Redesigning a nanobody against FlaF

Our target is the flagellar biosynthesis regulator FlaF from Fodinicurvata: MTDSISPSMSKAYLNAYAQAQSMRSVRSREADIFRRVIWGLKEARKSGERMQTVRAISDARRLWGVVHDSVVHPENHYPDQLKASLASIALTVLREVQSEEPDLDFLISVTASVGEGLDDAPSSSSAENS

Our starting nanobody, numbered sequentially along its chain, is: QVQLQESGGGLVQPGGSLRLSCAASGFTPSIISMRWYRQAPGEEREFVAFIFIISGLTNYADSVKGRFTISRDNGKNTLYLQMNSLKPEDTAVYFCVADGPYYPPSWGQGTQVTVSS

Backbone model:
Amino acid sequence: MTDSISPSMSKAYLNAYAQAQSMRSVRSREADIFRRVIWGLKEARKSGERMQTVRAISDARRLWGVVHDSVVHPENHYPDQLKASLASIALTVLREVQSEEPDLDFLISVTASVGEGLDDAPSSSSAENS
Amino acid sequence: QVQLQESGGGLVQPGGSLRLSCAASGFTPSIISMRWYRQAPGEEREFVAFIFIISGLTNYADSVKGRFTISRDNGKNTLYLQMNSLKPEDTAVYFCVADGPYYPPSWGQGTQVTVSS
């Protein structure tokens, strides 16, 4: 078994896939939800308030539950490798939010990585290489 | 289960570099992501970086972004952390962590990094 990591599974890959999947309102709405969850996690980290932290983690749990359910749905026809990639990310995050003391920095970093992929996808303009 | 062993720590001057290694053994096919954490004396442990195995997705804590790089060795089940432009604030014990979907995270015992003039 190889342990190599394919460069195509990077943030750029997630961005390109999101663009191919949906170019319009679904992608934009998904990005907005990610931004709201990231903002809530950052505000909870900044404040240190327990109830704000509980709410932010609950929101992250709901978002990632939806991501997981989407990629394991029988009618999801994404390539198997992409489904495995997104499922592994979602499972890791869902385990973290269920721990006794979830790591806000880790949750912010993972959620931002995926959310930035949704934001950075070229919209209706010509292909843009970066 | 999975066993993790960190190495590569040591004493280095500010501005210097170190490369940490984390060798994974045991039931390594169960690993789906790996992370680096650090803990300074009297502090809570702190997330440093992650890598997801299948996607290759990586990211970093803001405090180390641009200076640290997480990577894996093909075929060796070894995780690396390249640390450049080291600062006294990076002084800590660094831990390797491996996640699987069905087991609690596995932690290494840590390796000490000391940045001092």

Every structure and every change in binding here comes from a computer model judging predicted interfaces, and none is measured.

We begin in CDR1, with S to A at position 33. This variant is expected to bind about as well as the starting design. The serine only grazes the target's T92, and so does the alanine. Elsewhere, the binder's F52 comes away from target S88, and its Y103 loses a backbone hydrogen bond to target R95, at no apparent cost. The starting design remains the running best.

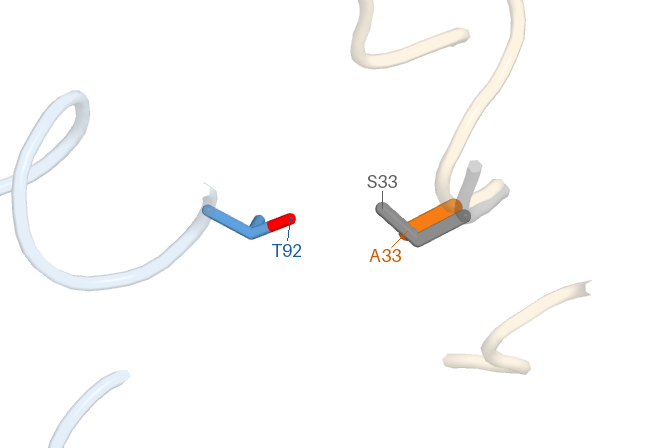
S to A at position 33, with the old side chain in gray, the new one in orange and the target's T92 in blue. The close-ups each come from a single predicted structure, whose polar contacts are dashed; some don't hold up in repeat predictions, and the text doesn't count them.

The next design pairs P to S at position 29 with I to L at position 54. Together, these replacements decrease the predicted affinity. The binder's P29 has no stable contact with FlaF, while its I54 rests against target A84 and S85. The model cannot place the variant reliably, so we can't say which replacement does the harm. We keep neither.

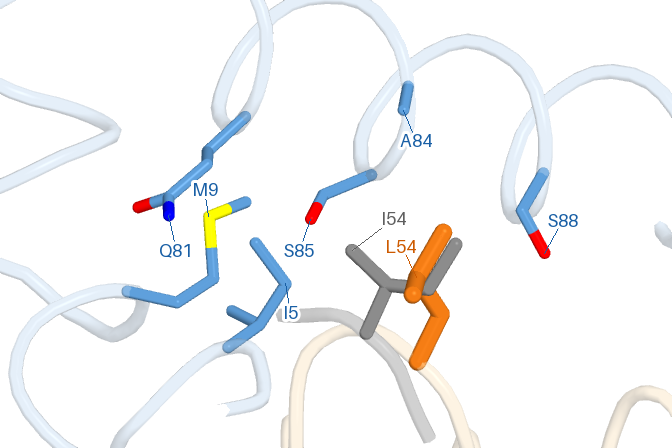
I to L at position 54, with target I5, M9, Q81, A84, S85 and S88.

Now to CDR3, and D to Y at position 99. The calculation suggests much poorer binding. The aspartate lies against the target's T92, and with tyrosine there is no dependable picture of the complex. Perhaps the ring is too large for that space. The aspartate stays.

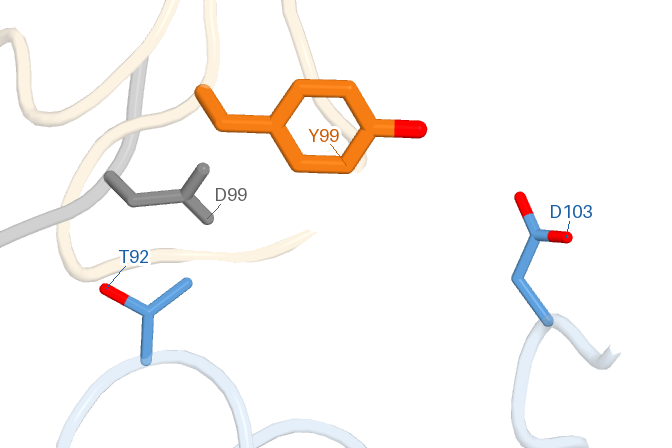
D to Y at position 99, with target T92 and D103.

Next come L to Y at position 57 and P to Q at position 101, together. Predicted engagement of the target falls far below that of the running best. Beforehand, the binder's L57 leans on target S113, and its P101 makes a backbone hydrogen bond to target R95. Afterward, the binder's placement is too uncertain to read contacts from or to divide the blame. Both replacements are dropped.

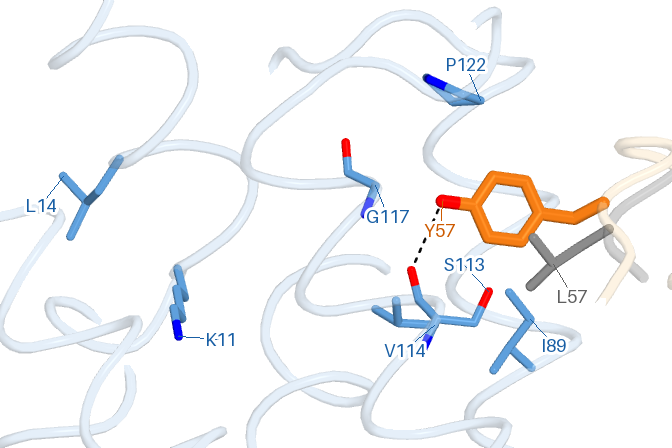
L to Y at position 57, with target residues including I89, S113, V114 and G117.

What about P to R at position 101, on its own? This variant is predicted to bind far more strongly than the running best. The arginine keeps the backbone hydrogen bond to target R95. Meanwhile, the binder's I32 gains packing against target L91, and its Y37 loses a hydrogen bond to target D103. Those shifts hardly explain so large a gain, though removing proline's constraint may let the loop settle differently. We carry R101 forward.

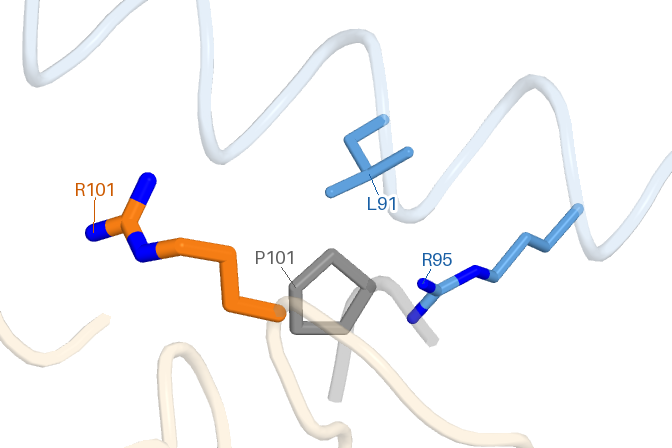
P to R at position 101, with target L91 and R95.

One residue along, we have Y to G at position 102. This replacement sharply decreases the binder's computed affinity. The tyrosine has no consistent contact with the target, yet without it the model finds no convincing way to seat the binder. Glycine removes the side chain and frees the backbone, so the ring may be helping CDR3 hold its shape. We keep the tyrosine.

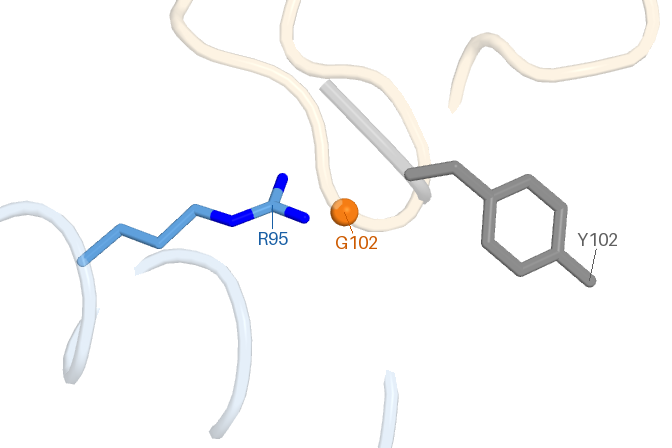
Y to G at position 102, with the variant laid onto the earlier design's pose beside target R95.

The next design combines I to D at position 32 with P to K at position 105. Modelling the pair suggests better binding. At position 32, packing against target S88 and L91 gives way to a hydrogen bond with S88 and a salt bridge with target R95. At position 105, where proline makes no lasting contact, lysine forms a salt bridge with target E96. So neighboring target residues of opposite charge each get a complementary partner.

The surroundings shift too. The binder's Y37 regains its hydrogen bond to target D103, while its F47 loses a backbone hydrogen bond to that residue. Binder D99 leaves target T92 for a salt bridge with R95, and comes close to the like charge of E96. Charge pairing plausibly explains the gain, but we can't credit either replacement alone. Both go into the running best.

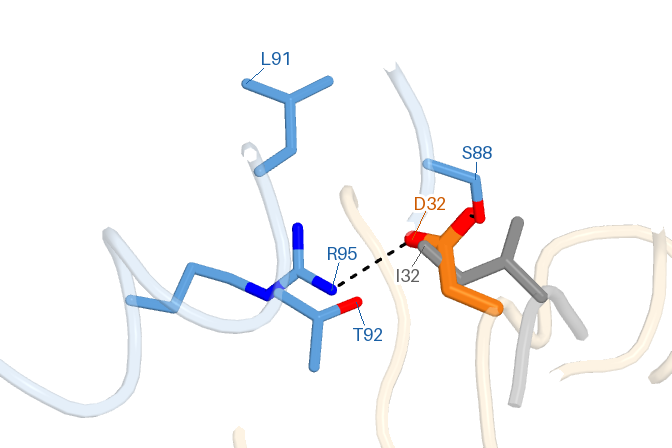
I to D at position 32, with target S88, L91, T92 and R95.

Over in CDR2, take S to Y at position 55. The predicted effect is greatly reduced engagement of the target. The serine just brushes target S85 and I89. The tyrosine presses against target M9 and S85, and its backbone forms a hydrogen bond with that of M9. But the binder's D32 loses its hydrogen bond to target S88, and its I54 comes off target A84. The bulky ring seems to make its contacts at the expense of more useful ones, and the serine stays.

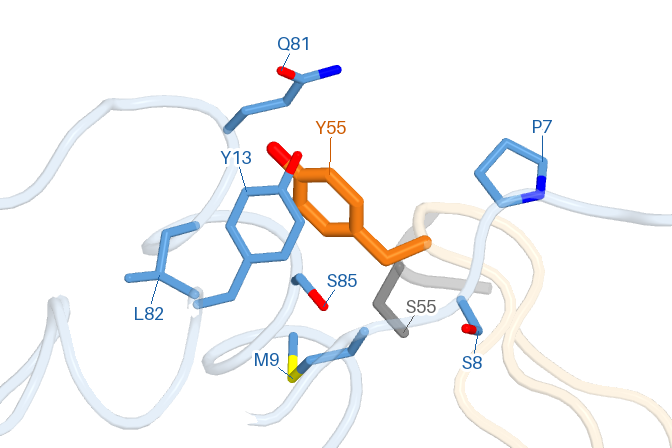
S to Y at position 55, with the old binder laid onto the new pose and target residues including M9, Y13, Q81 and S85.

Back in CDR3, we try G to I at position 100. This variant is expected to bind more strongly than the running best. Glycine's backbone hydrogen bond to target R95 disappears, and isoleucine only skims that residue, so the benefit is probably indirect. The binder's D32 now nestles against target S88. Its D99 returns to target T92, giving up the salt bridge with R95 but escaping the like charge of E96. A branched residue may steer the loop toward this arrangement. We carry I100 forward.

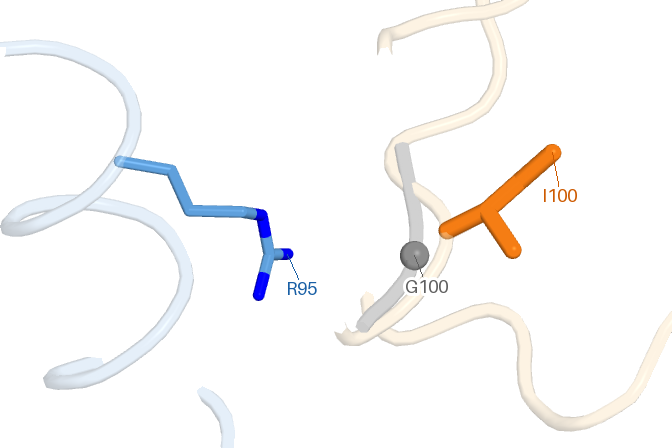
G to I at position 100, with target R95.

Now consider F to K at position 50, in CDR2. This change greatly decreases the binder's predicted affinity. The phenylalanine sits against F106, S109 and V110, a largely nonpolar patch on a target helix. With lysine, no trustworthy pose emerges. A likely reason is that we lose the ring's packing and put a charge where it is costly to bury. F50 stays.

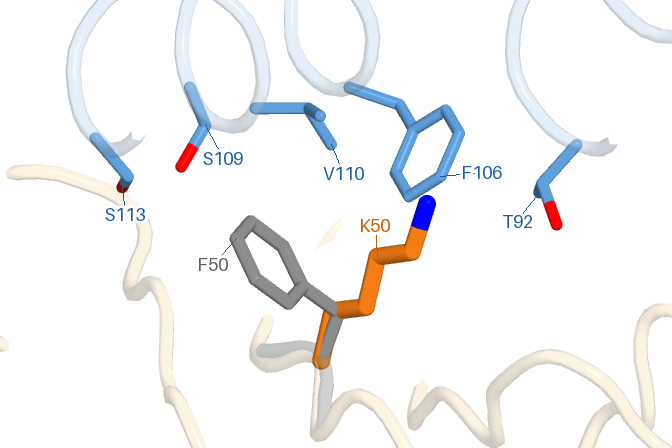
F to K at position 50, with the variant laid onto the earlier design's pose among target T92, F106, S109, V110 and S113.

Then we have Y to W at position 102. The calculation suggests essentially unchanged binding. Either ring makes only glancing contact with target R95 in this background. Set beside the glycine result, that fits the idea that a large aromatic residue here supports the loop. The running best keeps its tyrosine.

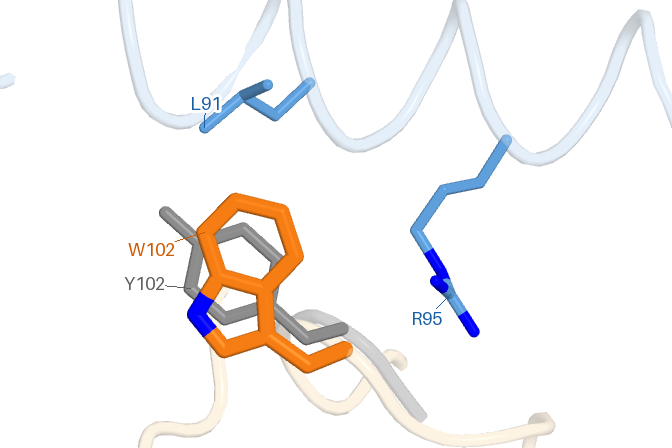
Y to W at position 102, with target L91 and R95.

Next is R to F at position 101. Modelled engagement of the target is reduced relative to the running best. The arginine by now lightly touches target S88, L91 and R95. Phenylalanine still brushes L91 and R95 but misses S88, and the binder's D32 also stops packing against S88. We stay with arginine.

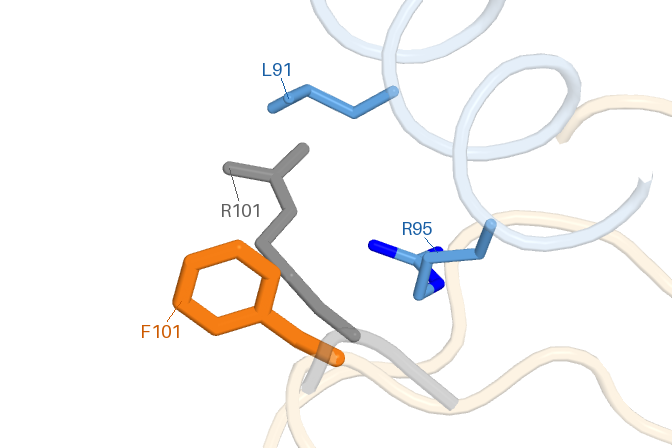
R to F at position 101, with the old binder laid onto the new pose beside target L91 and R95.

And R to Y at position 101? This variant, too, is predicted to bind more weakly than the running best. Again the light contacts with target L91 and R95 survive, the one with S88 goes, and binder D32 loses its packing there. Since both rings behave alike, arginine's flexible reach or its charge may help position D32. R101 is retained.

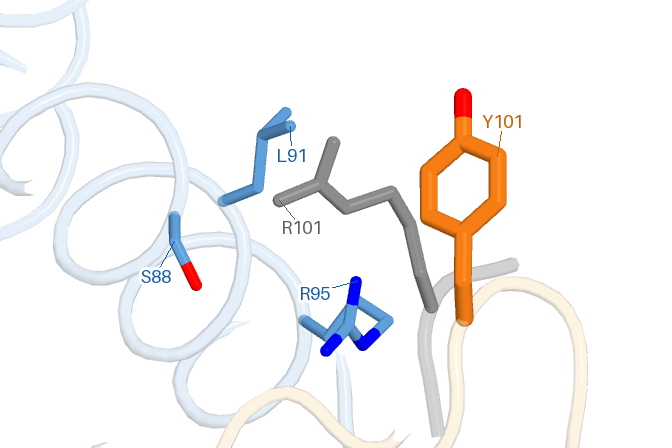
R to Y at position 101, with target S88, L91 and R95.

We turn to F to Q at position 50. This replacement decreases the binder's computed affinity. Glutamine still meets target F106 but no longer covers S109 and V110. The binder's F47 also comes off target S109, and its N59 trades a hydrogen bond to that residue's backbone for packing against it. A neutral polar side chain falls short here as well as a charged one, which suggests that the ring's nonpolar surface matters. We keep phenylalanine.

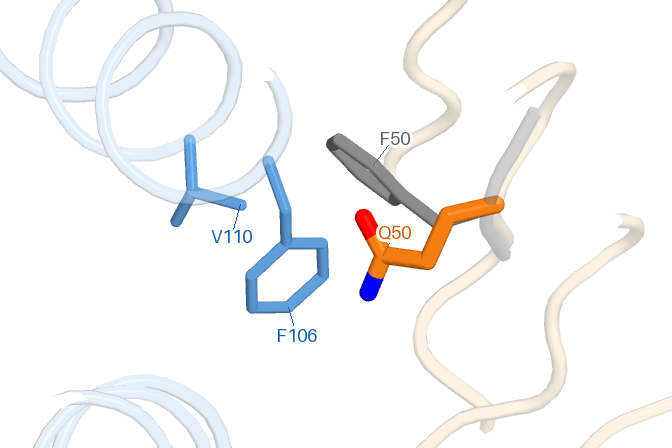
F to Q at position 50, with the old binder laid onto the new pose beside target F106 and V110.

Also in CDR2, we try N to Q at position 59. Modelling suggests about the same binding. Asparagine forms hydrogen bonds with target S109, including its backbone, and with target S113. The longer glutamine keeps only the bond to S113, so the bonds to S109 may add little. The running best is unchanged.

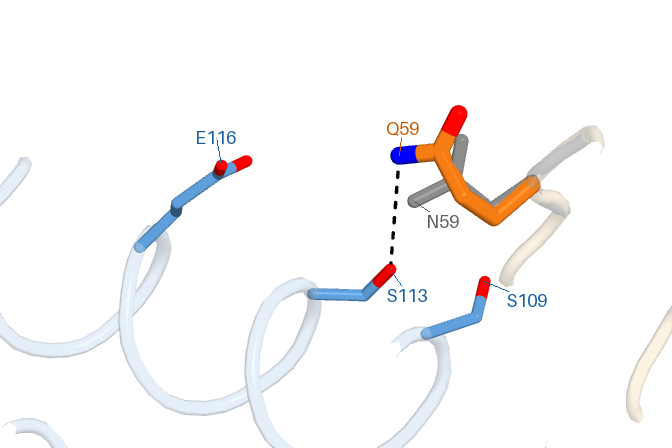
N to Q at position 59, with the old binder laid onto the new pose among target S109, S113 and E116.

The best design overall carries I to D at position 32, G to I at position 100, P to R at position 101 and P to K at position 105. It is predicted to bind far better than the start, and its interface is modelled with confidence.

Its sequence is: QVQLQESGGGLVQPGGSLRLSCAASGFTPSIDSMRWYRQAPGEEREFVAFIFIISGLTNYADSVKGRFTISRDNGKNTLYLQMNSLKPEDTAVYFCVADIRYYPKSWGQGTQVTVSS

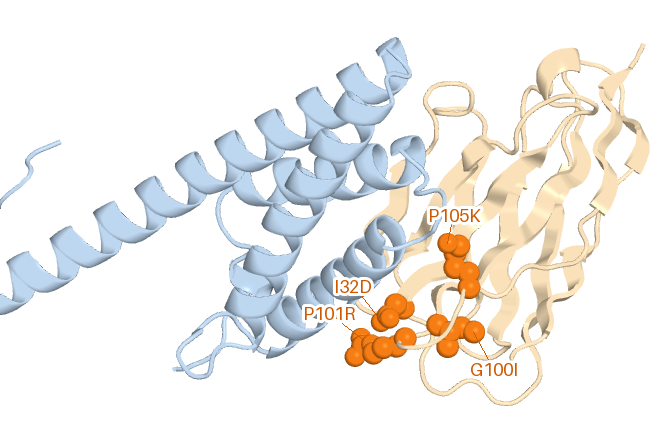
The whole final complex, with the target in pale blue, the binder in pale orange and the side chains that differ from the start as orange spheres.

So what does FlaF want from a binder? The predictions favor aromatic side chains against its helices: binder F47 and F50 around target F106 and S109, and binder F52 against target I89, T92 and V110. Around them, binder I54 covers target A84 and S85, binder L57 and N59 meet target S113, and binder Y37 forms a hydrogen bond with target D103. They also favor matched charges, with binder D32 facing target R95 and binder R35 and K105 facing target E96, although D32 and K105 are only tested together.

In CDR3, the predictions favor aspartate at 99 against target T92, isoleucine at 100, arginine at 101 and a large aromatic residue at 102, with the last three probably acting through the loop's shape or its neighbors. They argue against a polar or charged residue at 50, tyrosine at 55 or 99, an aromatic ring in place of arginine at 101, and glycine at 102.